Redesigning a nanobody against a molybdopterin converting factor

A loop phenylalanine with an arginine and an aspartate just before it in the chain is the landmark of this site: a greasy aromatic ring beside two opposite charges. It belongs to molybdopterin converting factor subunit 1 from an Oligoflexia bacterium, a small sulfur carrier protein used in making the molybdenum cofactor. The binder is a nanobody. Everything below was computed, structures and verdicts alike: a model's score of each predicted interface, not an assay, decided how a variant fared.

Target sequence: MTQILKSIEVKYFAILREQANLSEERVEVAADCRTYGELYALLKEKHSFTLPLKMIQVAVDDRFASLDHEIRESARVVFIPPVAGG

Starting nanobody: QVQLQESGGGLVQAGGSLRLSCAASGGISSFFIMAWFRQAPGKAREFAAGILVELGVTDYEDSVKGRFTISRDNAKNTMYLQMNSLKPEDTAVYYCAAVRLSPVPQPNYEDAYDYWGKGTQVTVSS

Backbone model:
């Protein structure tokens, strides 16, 4: 039986962009990857990101989001690391 | 130190428009998120709109989405709220708020924000 995958577009900034060596990618994940926090954990392993989940902000489809929100098919996800204040 | 000062409030007829401004004395570029909250008479202060200052990502409470637009101008050290198609239900004191440190797990709640203006009254008559 064909496993159902979610297709997610992910954008990276700052140290995440540097560590991934790309600014954005399309990612397919299994349905048991349920939340944006779980998505970050997979991508952290893939790209060897150094920042732990607790330091990451997420936005989805041009709205503020939570790492514990459920992944939507075709979501446009932005992972935002800490940025230097002024 | 840093002070937020709202302006642009006033009395307007339903269907009208107002633009609120929030000037930051130290500039806005050091803030991670800036937001507008509003407090209607007898109600809790509630999130209306917010912006990630550097990236420009915005969010809106559902009751204002499509009518309100948050923006910022780093050169003028100012955040704006353009309010169109105003309704009597939009009557409230509007507060500018900001926070420097990321991440902000719940940016829709007032306790996420460290800096607050004193508020500007918006009154929409029917």
């Amino acid at each position: 039986m064909t496993q159902i995958l979610k297709s997610i577009e992910v954008k990276y900034f700052a140290i995440l962009r540097e560590q991934a060596n790309l600014s954005e990618e399309r990612v397919e994940v299994a349905a048991d990857c349920r939340t944006y926090g779980e998505l970050y954990a997979l991508l952290k392993e893939k790209h060897s990101f150094t920042l732990p989940l607790k330091m990451i902000q997420v936005a989805v489809d041009d709205r503020f989001a939570s790492l514990d929100h459920e992944i939507r098919e075709s979501a446009r996800v932005v992972f935002i690391p800490p940025v230097a204040g002024g | 130190q840093v002070q937020l000062q709202e302006s642009g409030g006033g009395l307007v007829q339903a269907g009208g428009s107002l633009r609120l401004s929030c000037a930051a004395s130290g500039g806005i570029s050091s803030f991670f998120i800036m937001a507008w909250f509003r407090q209607a008479p007898g109600k809790a202060r509630e999130f209306a709109a917010g912006i990630l200052v550097e990236l420009g990502v915005t969010d809106y409470e559902d009751s204002v989405k499509g009518r309100f637009t948050i923006s910022r101008d780093n050169a003028k050290n100012t955040m704006y709220l353009q309010m169109n198609s105003l309704k009597p239900e939009d009557t409230a004191v509007y507060y500018c708020a900001a926070v420097r440190l990321s991440p902000v797990p719940q940016p829709n709640y007032e306790d996420a924000y460290d800096y607050w203006g004193k508020g500007t009254q918006v009154t929409v008559s029917s």

Residues are numbered sequentially along each chain, not by an antibody scheme. The landmark is the target's Phe64, next to Arg63 and Asp62. Close by lie a nonpolar patch (Phe13, Met55, Val78, Ile80, Val83) and the polar Gln57. In the starting model, the binder's Ile33, Leu52 and Pro107 touched Phe64, its Asp59 and Asp62 formed salt bridges with Arg63, and its Phe32 and Leu55 reached the nonpolar patch. Each variant was compared with the reference, the best design so far.

1. The first variant put isoleucine in place of Leu52 in CDR2, and arginine in place of Leu101 and leucine in place of Glu110 in CDR3. Leu52 touched the target's Phe64; the other two had no lasting contact. The modelled interface improved, and all three swaps entered the reference. Ile52 kept Phe64 and added Ile80, while Arg101 and Leu110 still touched nothing steadily and Ser30 lost Gly86. The new nonpolar contact may have helped, but the three swaps cannot be separated.

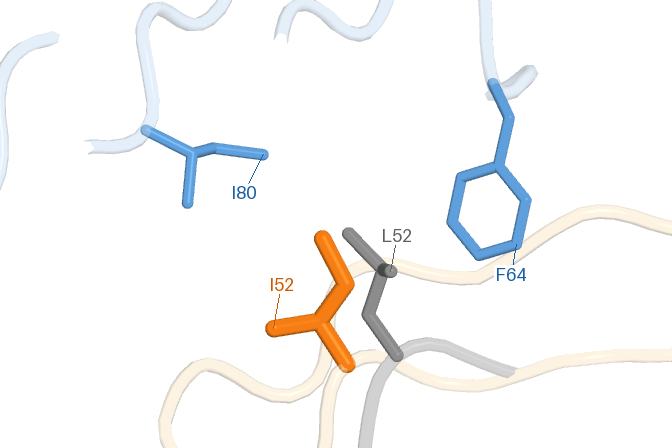
Isoleucine in place of Leu52 (new side chain orange, old one gray), with the target's Phe64 and Ile80 in blue. In every panel, a dashed line is a polar contact in that particular model; the text counts only contacts that most of the models share.

2. Next came leucine in place of Ile33 in CDR1, with tryptophan in place of Ser102 and leucine in place of Pro105 in CDR3. Ile33 lay against Phe64, Ser102 only grazed Pro82, and Pro105 had no steady partner. The modelled interface deteriorated, so the reference stood. The model did not settle on a reliable placement, which leaves no new contacts to interpret. One possibility is that the large tryptophan did not fit where a small serine had been.

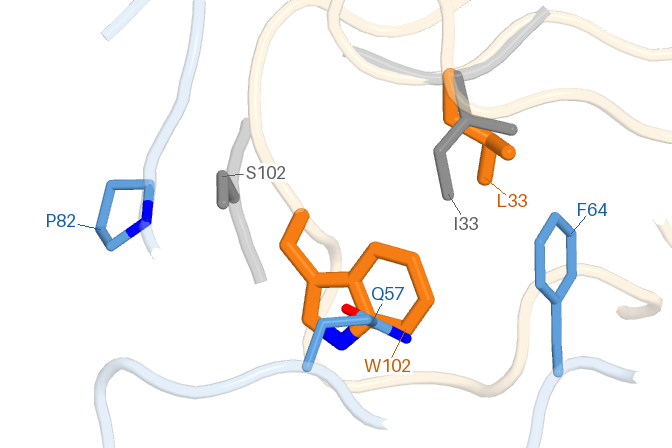
Tryptophan in place of Ser102 and leucine in place of Ile33, laid onto the earlier design's pose, with the target's Gln57, Phe64 and Pro82.

3. This variant combined leucine in place of Gly50 and lysine in place of Thr58, both in CDR2, with leucine in place of Arg100 in CDR3. Gly50 had a marginal contact with Phe64, Thr58 had slight ones with Asp62, Arg63 and Phe64, and Arg100 had none that lasted. The result was a predicted loss, and nothing was kept. With the binding pose uncertain, the cause is open; added bulk at Gly50, where there had been no side chain, is one candidate.

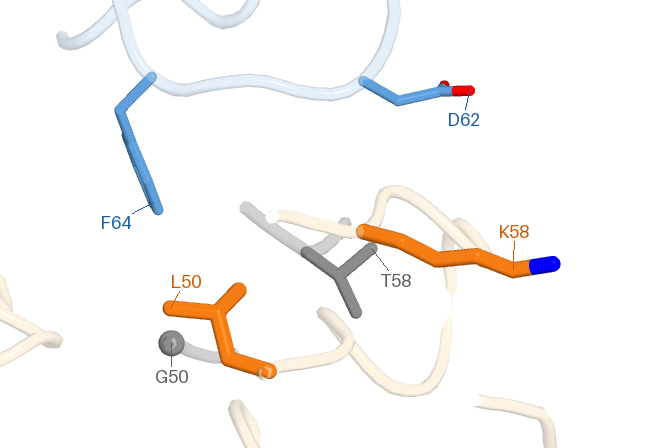
Lysine in place of Thr58 and leucine in place of Gly50, with the target's Asp62 and Phe64.

4. A single swap followed: tyrosine in place of Ser102, the CDR3 residue that just reached Pro82. The modelled interface deteriorated and the reference was unchanged. Yet Tyr102 made many contacts, touching Met55, Gln57, Ile80, Pro81 and Pro82, and its side chain hydrogen-bonded to the backbone of Gln57, Ile80 and Pro81. Pro103 lost its contact with Gln57, but that seems a small price, and the contacts do not really explain the result.

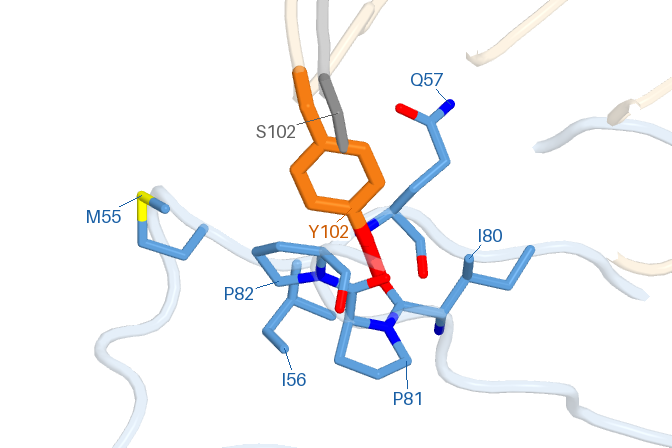
Tyrosine in place of Ser102, with the target's Met55, Ile56, Gln57, Ile80, Pro81 and Pro82.

5. Here leucine took the place of Ile51 in CDR2 and lysine the place of Pro103 in CDR3. Ile51 brushed Phe64, whereas Pro103 rested on Met55, Ile56 and Gln57. Another predicted loss followed, and both swaps were dropped. No dependable pose emerged. A charged lysine is probably a poor match for Met55 and Ile56, though the leucine may share the blame.

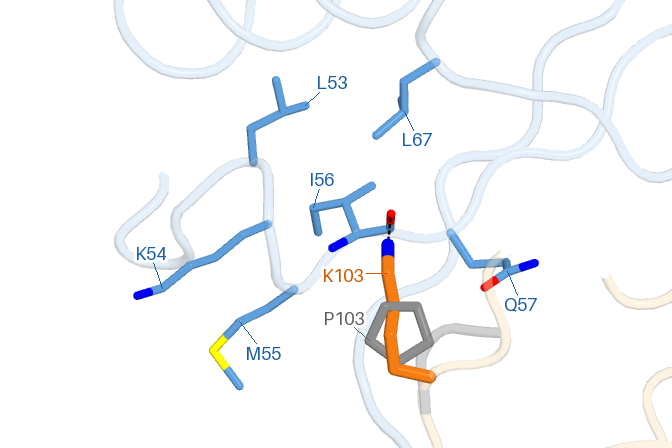
Lysine in place of Pro103, with the target's Leu53, Lys54, Met55, Ile56, Gln57 and Leu67.

6. The same proline was then tested alone, with tyrosine in place of Pro103 and the same three target neighbours at stake: Met55, Ile56 and Gln57. Once more the modelled interface deteriorated, and the proline stayed. The predicted placement was too uncertain to read contacts from. Tyrosine is uncharged, so charge cannot be the whole story here; both replacements were larger than proline, and size may be what they had in common.

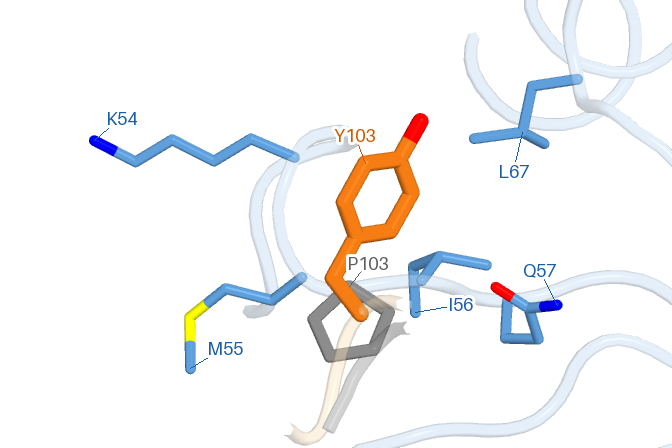
Tyrosine in place of Pro103, with the target's Lys54, Met55, Ile56, Gln57 and Leu67.

7. Two positions along CDR3, serine was placed where Pro105 had been, a residue with no steady target contact in the reference. The modelled interface deteriorated sharply, and the swap was discarded. The model gave no trustworthy pose for the variant, and the proline's lack of contacts leaves such a large effect unexplained.

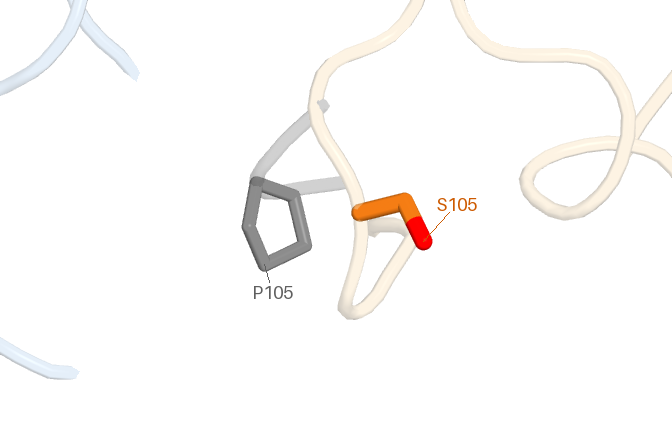
Serine in place of Pro105, laid onto the earlier design's pose, with no target residue close enough to be drawn.

8. This variant had leucine in place of Thr58 in CDR2 and arginine in place of Ser102 in CDR3. Thr58 lightly touched Asp62, Arg63 and Phe64, and Ser102 skimmed Pro82. A large predicted loss resulted, and the reference held. The pose could not be trusted, so the two effects cannot be told apart. Nonpolar leucine may suit the charged pair Asp62 and Arg63 less well than threonine.

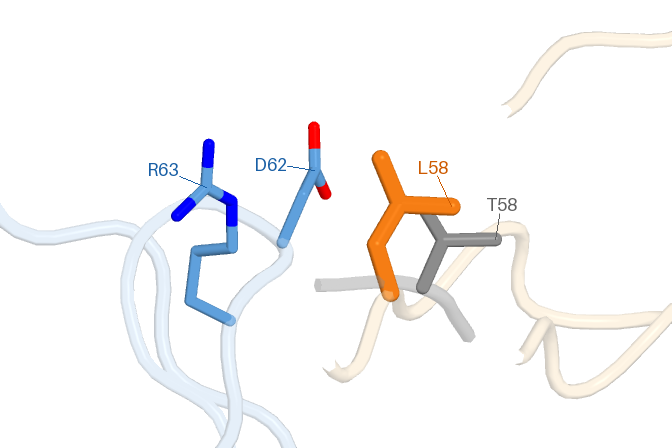
Leucine in place of Thr58, with the target's Asp62 and Arg63.

9. Attention moved to CDR1, with valine in place of Phe32, whose ring lay on Gln57 and Val83. The modelled interface deteriorated, and phenylalanine was retained. No firm pose was available for comparison, but valine is much smaller and has no aromatic ring, so it probably covered less of this surface.

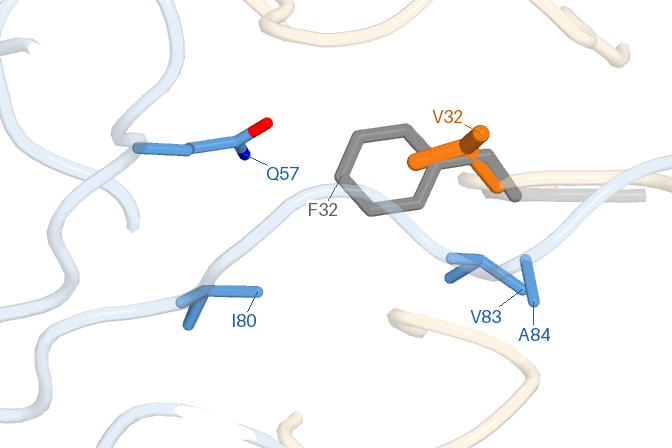
Valine in place of Phe32, with the target's Gln57, Ile80, Val83 and Ala84.

10. Position 32 was tried again, now with histidine in place of Phe32 and glutamate in place of Ser29, also in CDR1. Phe32 still touched Gln57 and Val83; Ser29 made a faint contact with Ala84. This too was a predicted loss, and neither swap was kept. His32 stayed on Val83 and hydrogen-bonded to Gln57, Ser102 gained Pro82, and Glu29 had no steady contact. Histidine is aromatic but more polar than phenylalanine, which may suit the nonpolar patch less, although Glu29 could also have contributed.

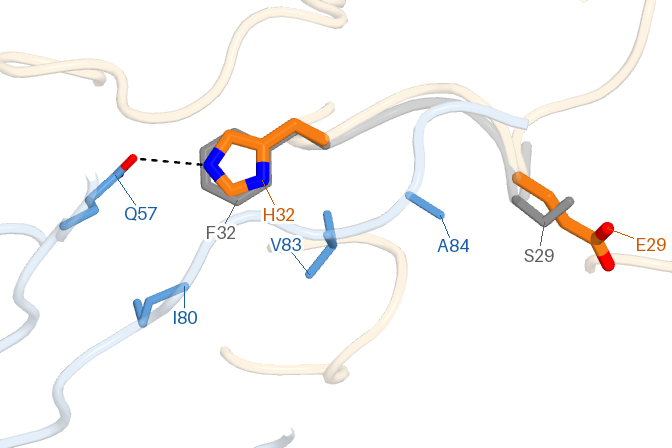
Histidine in place of Phe32 and glutamate in place of Ser29, with the target's Gln57, Ile80, Val83 and Ala84.

11. Lysine in place of Asp59 in CDR2 was paired with tyrosine in place of Ser102 in CDR3. Asp59 touched Arg63 and Phe64, with a salt bridge to Arg63 and a side-chain hydrogen bond to the backbone of Phe64; Ser102 barely met Pro82. The modelled interface improved, and both swaps were carried forward. The pose shifted. Lys59 kept only Phe64, Tyr102 formed a backbone-to-backbone hydrogen bond with Val83, and Phe32 gained Phe13 as it left Gln57. Leu55 reached Val78, Val57 reached Ala59, and Ile33 lost Phe64. Since Tyr102 alone had fared worse, the gain probably depended on Lys59 or on the pairing.

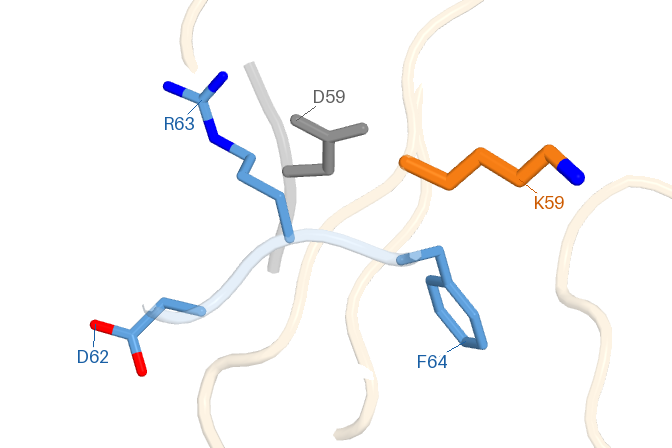
Lysine in place of Asp59, with the target's Asp62, Arg63 and Phe64.

12. Valine in place of Leu55 was a lone swap in CDR2, where the leucine touched Lys11, Phe13, Val78 and Ile80. It brought a predicted gain and joined the reference. Val55 held on to Phe13 and Val78 only, but Ile52 gained Phe13, Val57 gained Ile80 and Arg101 gained Val83, while Thr58 lost a backbone hydrogen bond with Phe64. The smaller side chain may have let its neighbours settle closer.

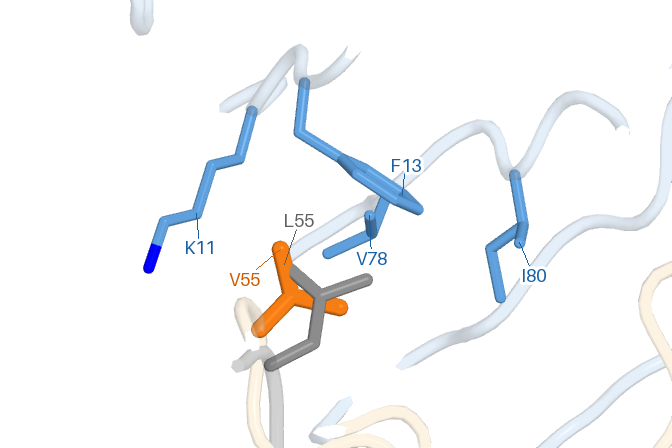
Valine in place of Leu55, with the target's Lys11, Phe13, Val78 and Ile80.

13. Three loops changed together: methionine in place of Phe32, tryptophan in place of Thr58 and alanine in place of Arg101. Phe32 touched Phe13, Ile80 and Val83; Thr58 hydrogen-bonded to Asp62 and Arg63; Arg101 lay along Val83, Ala84 and Gly85. The modelled interface deteriorated heavily, and all three were rejected. Met32 lost Ile80, Trp58 kept only the backbone hydrogen bond to Asp62, and Ala101 scarcely reached Gly86. Tyr102 also lost its bond with Val83. Shortening Arg101 plausibly cost contact, but the damage cannot be apportioned.

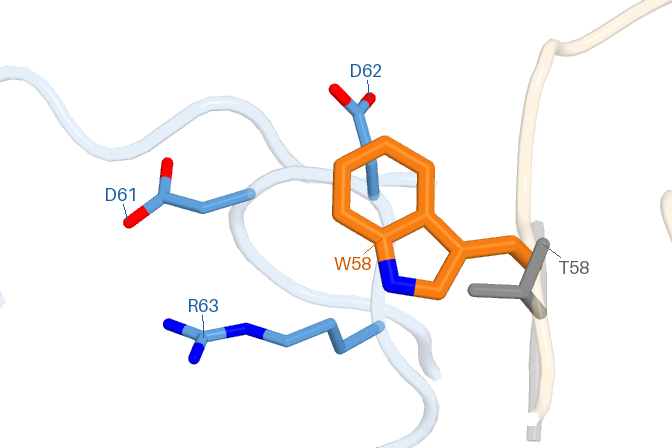
Tryptophan in place of Thr58, with the target's Asp61, Asp62 and Arg63.

14. Alanine in place of Val57 came next, again in CDR2. The valine touched Ala59, Asp62, Arg63, Phe64 and Ile80. The modelled interface improved, and alanine became part of the reference. Ala57 itself kept only Phe64, yet Ile52 regained Ile80 and Thr58 recovered its backbone hydrogen bond with Phe64. As at position 55, a smaller side chain may have allowed a better fit around it.

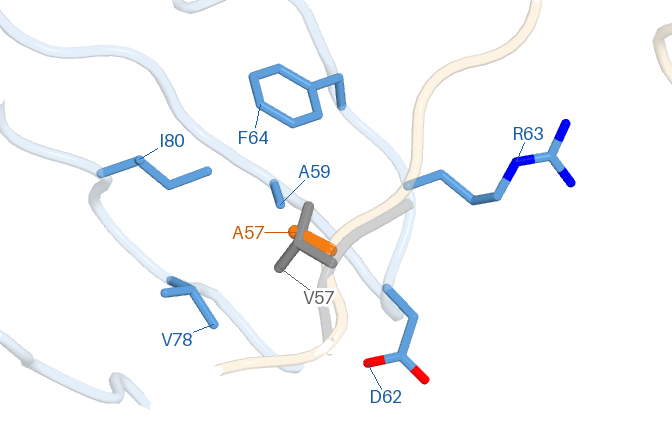
Alanine in place of Val57, with the target's Ala59, Asp62, Arg63, Phe64, Val78 and Ile80.

15. This variant reversed that last swap, with valine in place of Ala57, and added glycine in place of Gln106 in CDR3. Ala57 touched Phe64; Gln106 touched Phe64 and Gln57 and hydrogen-bonded to the latter. A large predicted loss followed, and the reference kept both residues. The pose was unreliable. Glycine has no side chain with which to replace the glutamine's contacts, a likely part of the cost, with the returned valine perhaps adding to it.

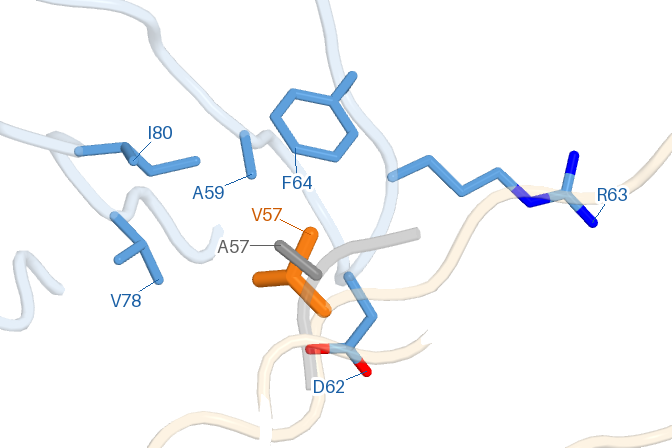
Valine in place of Ala57, with the target's Ala59, Asp62, Arg63, Phe64, Val78 and Ile80.

16. Finally, asparagine stood in for Asp114, late in CDR3 and without steady target contact. The modelled interface deteriorated, and aspartate stayed. Asn114 did not touch the target steadily either, so the contacts give no reason; an effect within the nanobody is possible.

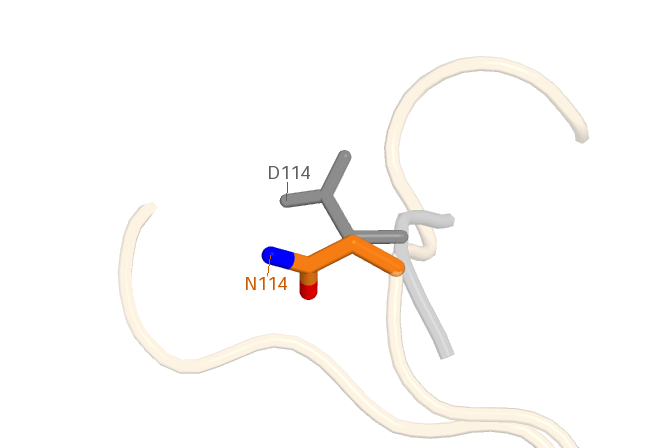
Asparagine in place of Asp114, with no target residue close enough to be drawn.

The overall best was therefore the variant with alanine at position 57, which also carried Ile52, Val55, Lys59, Arg101, Tyr102 and Leu110. Its predicted gain over the starting design was large, and its modelled interface was confident.

Final nanobody: QVQLQESGGGLVQAGGSLRLSCAASGGISSFFIMAWFRQAPGKAREFAAGIIVEVGATKYEDSVKGRFTISRDNAKNTMYLQMNSLKPEDTAVYYCAAVRRYPVPQPNYLDAYDYWGKGTQVTVSS

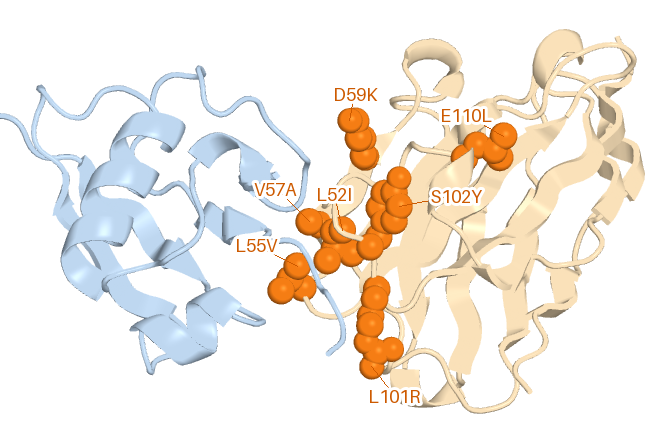
The whole final complex, with the target pale blue, the binder pale orange and the side chains that differ from the start as orange spheres.

What this target wants, as far as the predictions go, is a nonpolar surface with closely fitted loops. They favor phenylalanine at position 32, against Phe13, Ile80, Pro82 and Val83; valine, histidine and methionine all fared worse there, the last two alongside other swaps. In CDR2 they favor compact nonpolar residues: isoleucine at 52, though its own share is unproven, valine at 55 and alanine at 57. Threonine at 58, which hydrogen-bonds near Asp62 and Phe64, is better left alone, since every variant replacing it lost, always in company. Lysine at 59 is acceptable despite the lost salt bridge with Arg63, at least beside Tyr102.

In CDR3, the predictions favor keeping proline at 103 and 105 and a glutamine at 106 that can bond to Gln57, though the glutamine was tested only in a pair. Arginine at 101 lies along Val83, Ala84 and Gly85 and seems worth keeping. Position 102 depends on context: tyrosine lost alone and won with Lys59, while tryptophan and arginine lost in mixed variants. The main things to avoid are bulk in CDR2 where a small residue fits, a smaller or more polar side chain at 32, and the assumption that more contacts mean a better interface. Asp114 is a reminder that residues away from the target can matter too.